Scientist: Which surface of the target does this minibinder cover? The target is deoxyuridine 5'-triphosphate nucleotidohydrolase from Clostridia, and the binder has 94 residues.

Target sequence: MQLNIKLLREGAAVPEYQTEGAAALDLRACLDAPVTLAPGARAKIPTGVAIELPAGCAGFVMARSGLSSRHGVALANGVGLIDPDYRGEVCATLQNSGDAPFTVCHGDRVAQLCIVPFVQVSCVLCEALSDTARGEGGHGSTGVR

Starting binder: GFDAEDLEIEDVYPVLYKGRIVYAISFTYDDDPRYEGDAYVNEDGELVKIIAYNIDEDELYEIEQEPVKVDISDRDEVREILVERMDEFLESLQ

Predicted starting complex, target first:
Amino acid sequence: MQLNIKLLREGAAVPEYQTEGAAALDLRACLDAPVTLAPGARAKIPTGVAIELPAGCAGFVMARSGLSSRHGVALANGVGLIDPDYRGEVCATLQNSGDAPFTVCHGDRVAQLCIVPFVQVSCVLCEALSDTARGEGGHGSTGVR
Amino acid sequence: GFDAEDLEIEDVYPVLYKGRIVYAISFTYDDDPRYEGDAYVNEDGELVKIIAYNIDEDELYEIEQEPVKVDISDRDEVREILVERMDEFLESLQ
């Protein structure tokens, strides 16, 4: 399976899997100057990359665990969803939930991109749903034990 | 001057540079001054650019390089060349 990519500016990095068997591609910042996020601030970090998703796939822009666990920096939207017809620049909107300034430099790994197959459904309104052994118990049917 | 023992190669990744794909060798320098940056090596194996961010002074340098052959698989060679080229640049600022 192939992901078509376009590099939009000088210094834009080709997205890569960091390890064999990795689930997501690294996304790197493509910046003319460093961006410093004060505590509580957010900024939209461009990658210089546009993508063409394979048919039936979406893109999830996800936080890197190292940024969130060590610096308190996360994606402002949690997970960025890229629909199949989006051709704009992929960006990561970072938010600093930590207590110290955090600086993003050109080339820094700021997010990761996971390509995910999806299904589209027609919603059918029903007055009743079919019975199952679990029934309505999905939200704690076994209790808190 | 820079000490090769304090310079670490963090990653090698492809980037767009002057209409071609080159390899960016990501590095950090953890001494005084502290730096992080990328060194661009073209497909002919030549170092052509260094981008270096001085963390302590919040200053970014984009340094065109006179081409020099480097073997990107030889991490010690890459470190020695980066130290030499960074030292030359920093001396030019004085």

Colleague: It covers a patch made mostly of loops. The binder's first strand makes backbone hydrogen bonds with target G11, A12 and V14, and binder D11 forms a salt bridge with target R28. The patch extends across target P34 and the stretch from T103 to D108. All the structures and effects we discuss are computed predictions, untested by experiment.

Scientist: What happens with V12P, K18M and E36D together?

Colleague: That mutant is predicted to bind far worse, so the starting design remains the parent sequence. Originally, binder V12 grazes target E16, K18 makes a backbone hydrogen bond to target E10, and E36 lies near target D108. The mutant has no reliable placement. Proline may disrupt the first strand, but its effect isn't separable from the others.

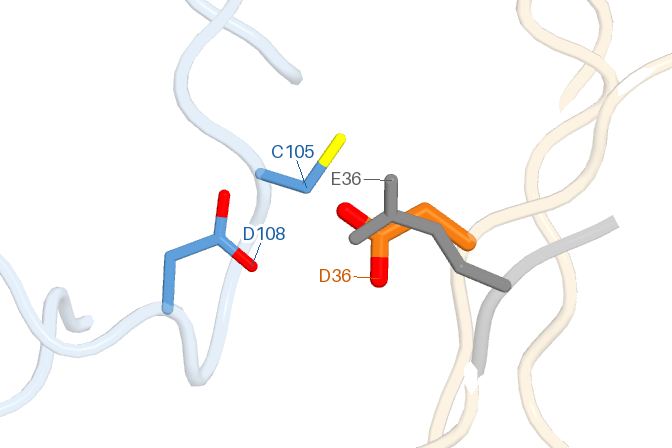
Binder E36D beside target C105 and D108, with the old side chain gray, the new one orange and target residues blue. Only one of the repeated predictions is pictured each time, with dashes for its possible hydrogen bonds; the text counts only contacts that most of the models share.

Scientist: And Y40H alone, in the third strand?

Colleague: Predicted affinity decreases sharply. The tyrosine only brushes target G11 and H106, yet with histidine no convincing complex emerges. Such light contacts don't explain the loss, though the larger ring might support the binder's own sheet.

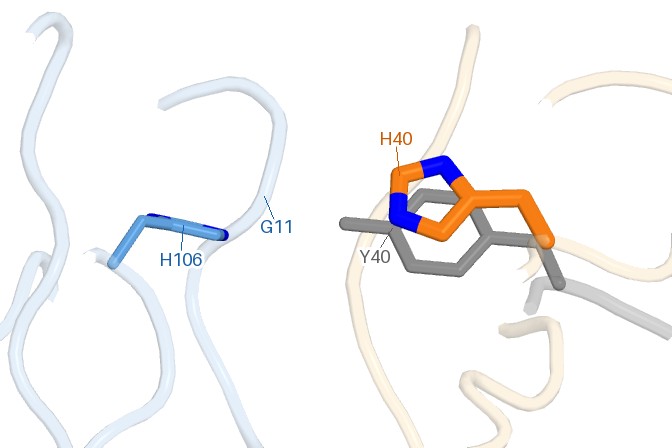
Binder Y40H with target G11 and H106.

Scientist: What about E36K, in the same strand?

Colleague: The modelled interaction gets stronger, and this becomes the parent sequence. Glutamate puts a negative charge near target D108, which is also negative. Lysine forms a salt bridge with it and rests against target C105. Since the substitution stands alone, it earns the credit, probably for turning repulsion into attraction.

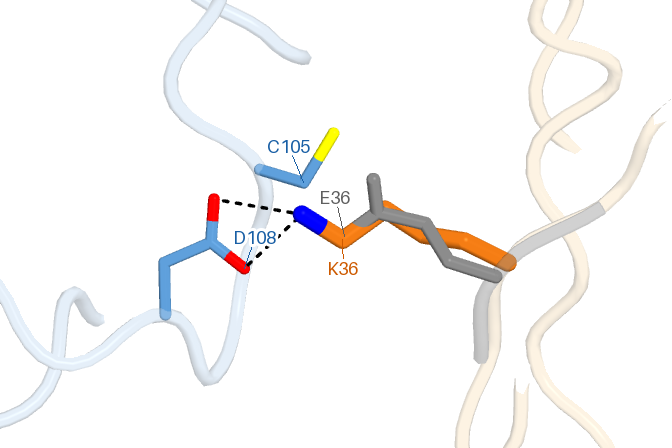
Binder E36K with target C105 and D108.

Scientist: How do E43N and I55F in the loops fare with L60H in the fifth strand?

Colleague: They are predicted to boost binding, and all three are carried forward. Binder positions 43 and 55 make no lasting target contact before or after, and histidine lies against target P34 just as leucine does. Elsewhere, binder I51 gains packing with target H106. A small shift in fit may help, but no single substitution can be credited.

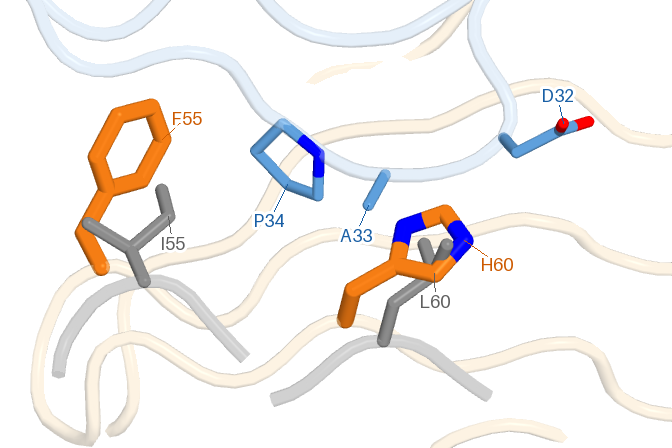
Binder L60H and I55F with target D32, A33 and P34.

Scientist: Suppose V15M and L16N, in the first strand, come with H60I?

Colleague: The modelled interaction gets much weaker. Binder M15 touches target G11 instead of A12, keeping A13, and I60 still meets target P34. Binder N16 keeps the backbone pairing and adds a hydrogen bond to target R9's backbone. Although binder F55 gains target C105, Y40 loses a hydrogen bond it has in the parent sequence to target H106, I51 leaves that histidine too, and Y53 leaves target P34. Those losses may outweigh the gains.

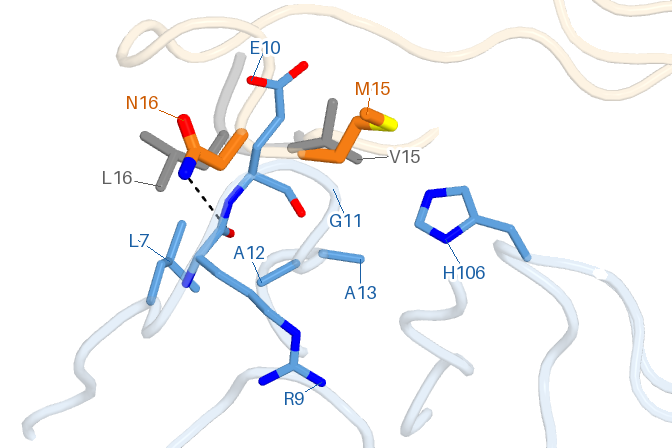
Binder L16N and V15M with target L7, R9 through A13, and H106.

Scientist: What do K18R, I21M and I51A do?

Colleague: They are predicted to diminish binding greatly. Binder R18 keeps the backbone bond to target E10, M21 in the second strand sits more firmly against target L7 and V14, and V15 gains target G11. However, alanine in the fourth strand no longer reaches target H106, and binder H60 comes off target P34. Removing isoleucine's bulk may loosen that side of the interface.

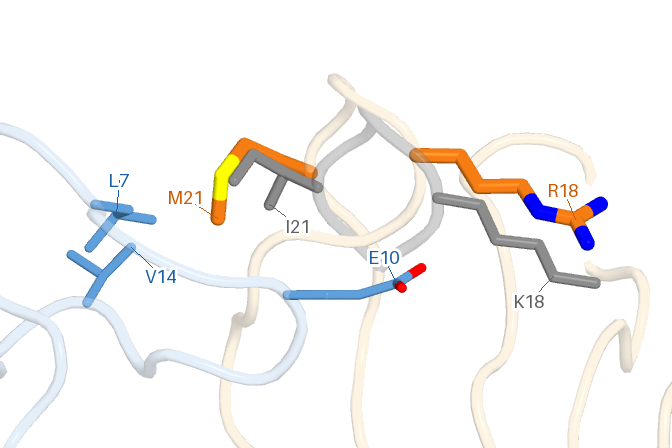
Binder I21M and K18R with target L7, E10 and V14.

Scientist: And the mutant with V12I, E59K and H60L?

Colleague: It is predicted to bind worse. Binder position 12 loses its faint touch on target E16, and 59 stays out of contact. L60 gives up target P34 and only skims D32, while binder I51 loses target H106. Leucine at 60 does reach P34 in an earlier parent sequence, so its fit seems to depend on the other residues.

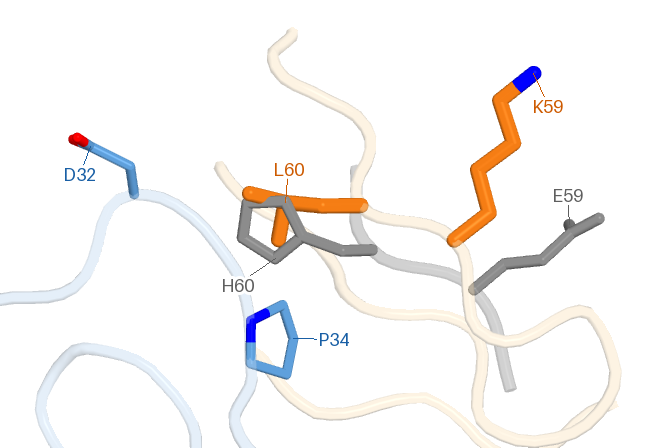
Binder H60L and E59K with target D32 and P34.

Scientist: What follows from Y13D, K36Y and I51L?

Colleague: Predicted affinity decreases steeply, leaving no dependable binding arrangement. In the parent sequence, binder Y13 lies against target A13 and R28, K36 pairs with target D108, and I51 meets target H106. The mutant removes both the ring at 13 and the positive charge at 36, and either could be costly.

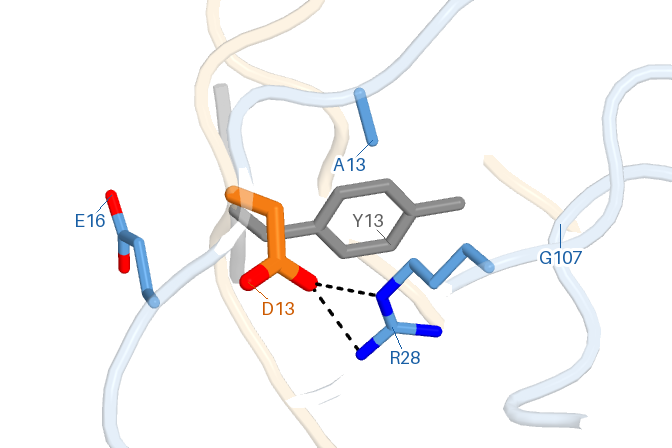
Binder Y13D with target A13, E16, R28 and G107.

Scientist: How about Y13H, V15E and Y53A?

Colleague: This mutant is predicted to bind far worse, and its position on the target is uncertain. Besides altering the ring at 13, it puts a charge where binder V15 covers target A12 and A13, whose methyl groups cannot compensate for it. It also removes the fourth-strand tyrosine that spans target P34, T103 and C105. Lost nonpolar packing is a plausible cause.

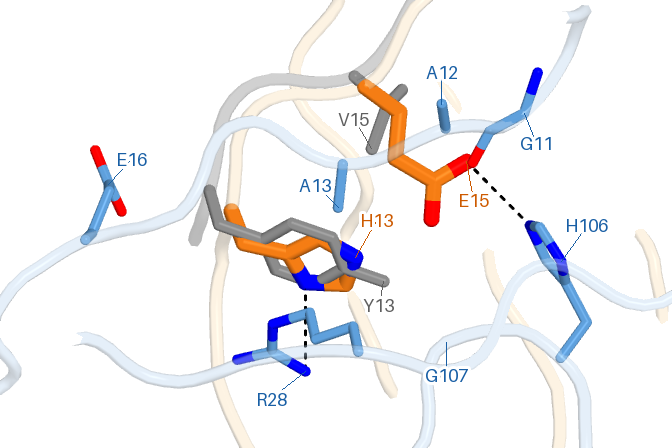
Binder V15E and Y13H with target residues including A12, A13 and R28.

Scientist: What is the result of Y13E, Y40W and E62Y?

Colleague: The modelled interaction gets far weaker, with no trustworthy complex to inspect. Glutamate replaces the ring lying on target A13 and R28, and tryptophan may not reproduce binder Y40's hydrogen bond to target H106. Binder E62 only grazes target D32 beforehand, making it a less obvious suspect.

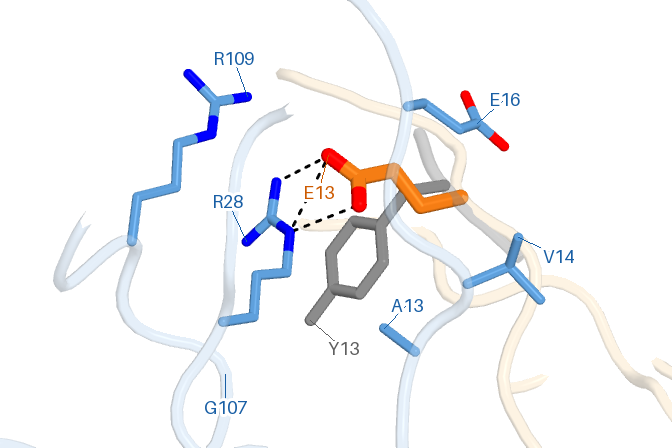
Binder Y13E with target A13, V14, E16, R28, G107 and R109.

Scientist: And Y13E combined with L16D and D38Q?

Colleague: Predicted affinity again decreases greatly, and the new contacts can't be read reliably. Binder L16 normally nestles against target L7 and R9, a setting likely to suit a short, charged aspartate poorly. Binder D38 has only glancing contact with target H106 and G107. Every mutant with an acid at 13 fares badly despite nearby target R28, though always alongside other substitutions.

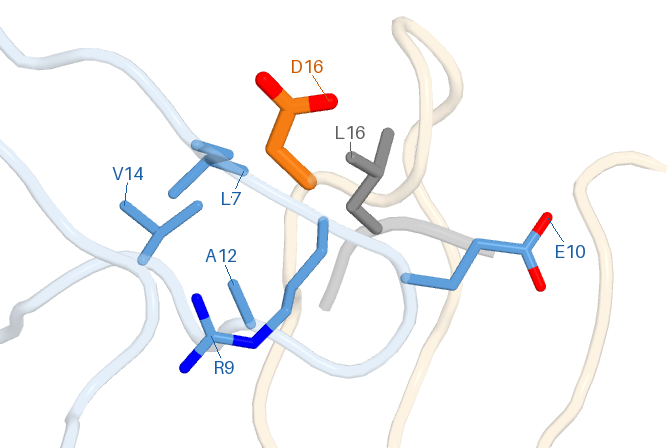
Binder L16D, laid onto the parent sequence's pose, with target L7, R9, E10, A12 and V14.

Scientist: What does E84D do, in the helix?

Colleague: Predicted affinity is essentially unchanged, and the parent sequence keeps E84. Neither side chain has a stable contact with the target, and the charge is conserved, so there is probably little to disturb.

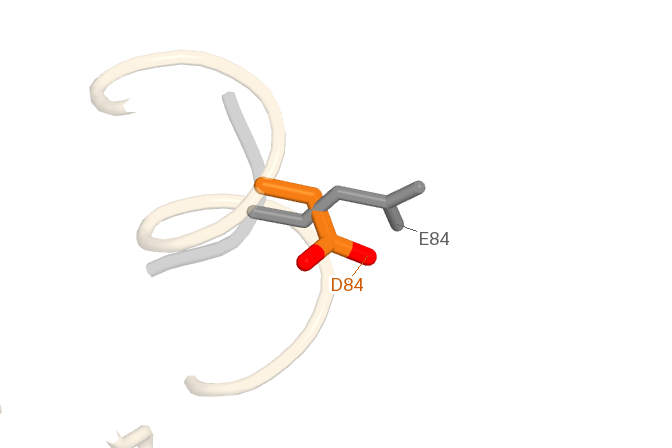
Binder E84D, with no target residue close enough to draw.

Scientist: What about Y13W, P14N and I51G?

Colleague: Together they are predicted to diminish binding. Tryptophan keeps target A13 and R28 and also reaches G107, while binder V15 gains target G11. Asparagine retains the backbone bond and packing with target V14 but loses E16. Glycine abandons target H106, and binder K36 and H60 lose their packing with target C105 and P34, respectively. Any benefit from the larger ring may be masked by these losses.

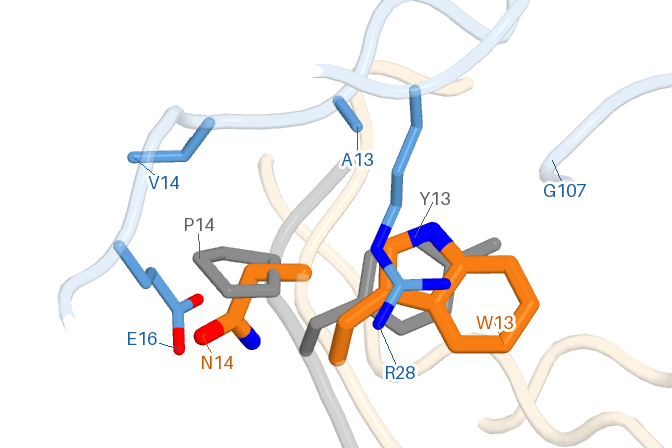
Binder Y13W and P14N with target A13, V14, E16, R28 and G107.

Scientist: And Y13F, P33S and D38V?

Colleague: Predicted affinity increases, making this the parent sequence. Phenylalanine holds target A13 and R28, so that packing apparently needs no hydroxyl. Binder loop position 33 stays out of contact, and V38, like the aspartate, just skims target H106 and G107. Binder F55 gains target T103 as I51 loses its packing with H106. A less polar binding face might help, but the substitutions aren't isolated.

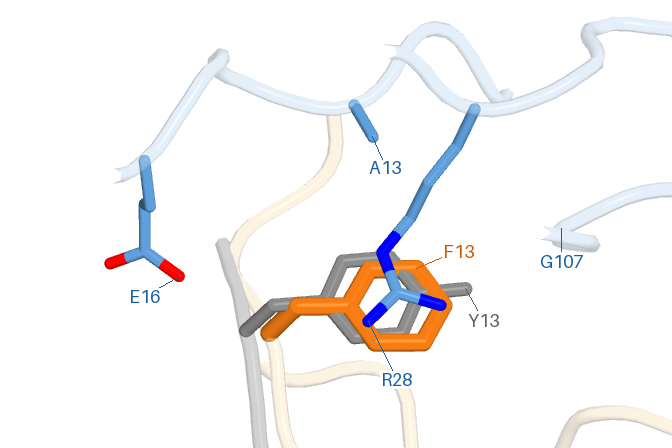
Binder Y13F with target A13, E16, R28 and G107.

Scientist: How does the mutant with L16F, Y17W and E62P compare?

Colleague: Its modelled interaction gets weaker. Binder F16 keeps leucine's contacts, W17 presses more closely on target E10, and P62 loses a faint touch on target D32. Binder F55 even gains target C105, and H60 bonds to the backbone of target D32. These contacts don't account for the decline, though proline might strain the fifth strand.

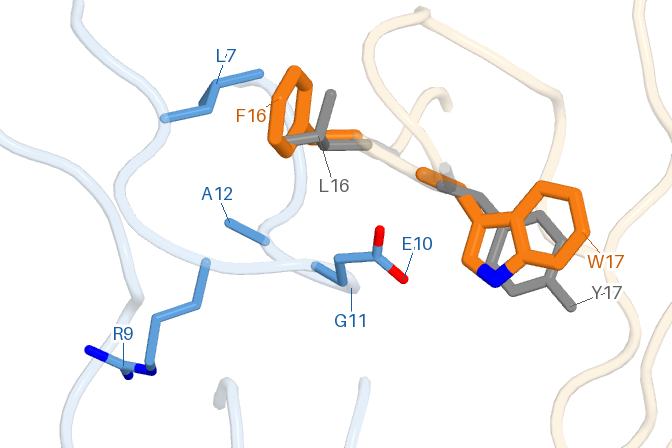
Binder L16F and Y17W with target L7 and R9 through A12.

Scientist: What comes of F13Y, Y61D and I63D?

Colleague: The mutant is predicted to bind worse. Tyrosine keeps target A13 and R28, and binder positions 61 and 63 have no persistent target contact either way, but F55 loses target T103. Aspartate is generally poor at forming strands, so two in the fifth strand could harm the interface indirectly.

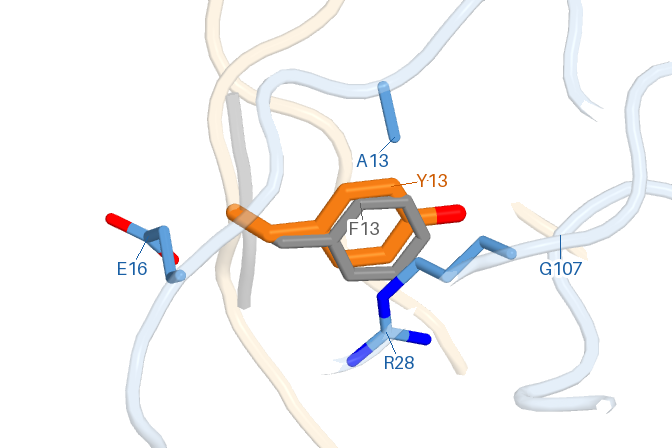
Binder F13Y with target A13, E16, R28 and G107.

Scientist: And L16F with I21K and K36Y?

Colleague: That combination is predicted to diminish binding severely, and the binder finds no well-defined position. Tyrosine cannot replace binder K36's salt bridge to target D108, and lysine at 21 brings a charge where isoleucine lightly touches the nonpolar target L7 and V14. Phenylalanine at 16 fits against target L7 and R9 in another mutant, but may still contribute.

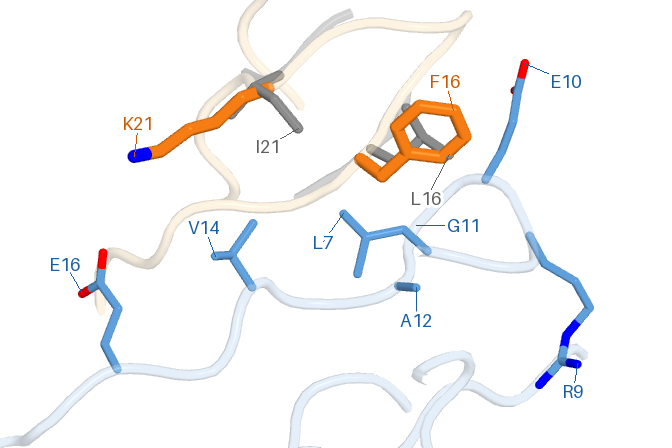
Binder L16F and I21K with target residues including L7, R9 and V14.

Scientist: What happens with F13Y, I51V and H60E?

Colleague: Predicted affinity decreases. The ring at 13 keeps its partners, but V51 loses the remaining light contact with target H106. Binder E60 only brushes target D32, A33 and P34, whereas histidine rests on P34, and repulsion from D32 is possible. New packing of binder Y17 with target E10 and F55 with target C105 evidently doesn't compensate.

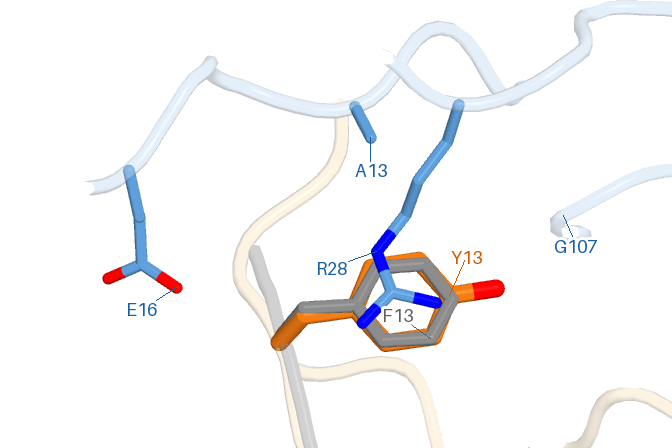
Binder F13Y beside target A13, E16, R28 and G107.

Scientist: What about I9V, in the first strand?

Colleague: The modelled interaction stays about the same, and the substitution isn't kept. Neither residue engages the target consistently, and the binder seems to tolerate the slightly smaller branched side chain.

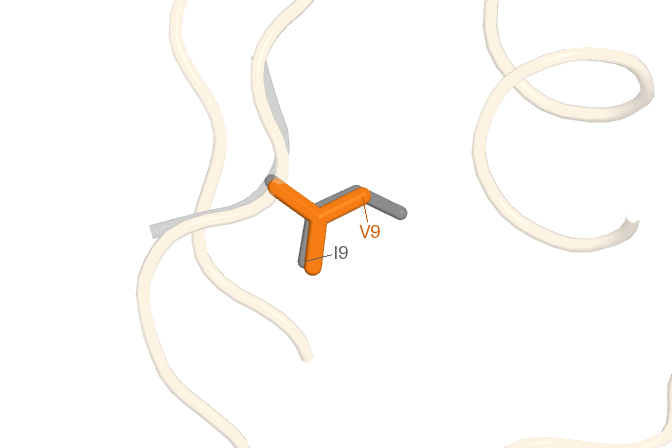
Binder I9V, with no target residue near enough to show.

Scientist: Which design is best overall?

Colleague: The one carrying Y13F, P33S, E36K, D38V, E43N, I55F and L60H. It is predicted to bind far better than the starting design, and its interface is modelled with confidence.

Final binder: GFDAEDLEIEDVFPVLYKGRIVYAISFTYDDDSRYKGVAYVNNDGELVKIIAYNFDEDEHYEIEQEPVKVDISDRDEVREILVERMDEFLESLQ

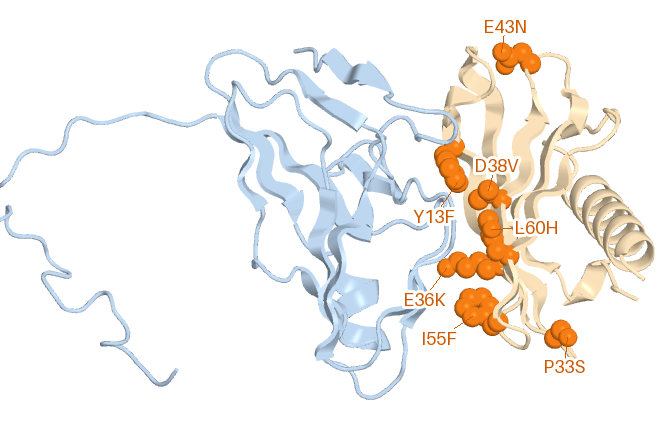
The whole final complex, with the target pale blue, the binder pale orange and side chains that differ from the start as orange spheres.

Scientist: So what does this target want from a binder?

Colleague: The predictions favor a strand that pairs with the target's loop backbone, with binder P14 bonding to target V14 and binder L16 to target G11 and A12. Just beyond it, binder K18 makes a backbone bond to target E10. The strand's packing side chains are nonpolar: phenylalanine at 13 against target A13 and R28, valine at 15 over target A12 and A13, and leucine at 16 against target L7 and R9. Binder D11 supplies the acid for target R28.

Across the sheet, they favor lysine at 36 opposite target D108 and tyrosine at 40 beside target H106, the two preferences supported by single substitutions. Rings at binder Y53, F55 and H60 together cover target P34, T103 and C105, though the evidence for them comes from combined substitutions.

The predictions argue against an acid at binder 36 or histidine at 40. More tentatively, they disfavor charges at binder 13, 15, 16 and 21, very small residues at 51 and 53, and new prolines or aspartates in the strands. Added contacts often accompany lower predicted affinity, so each is best judged by whether the rest of the interface stays in place.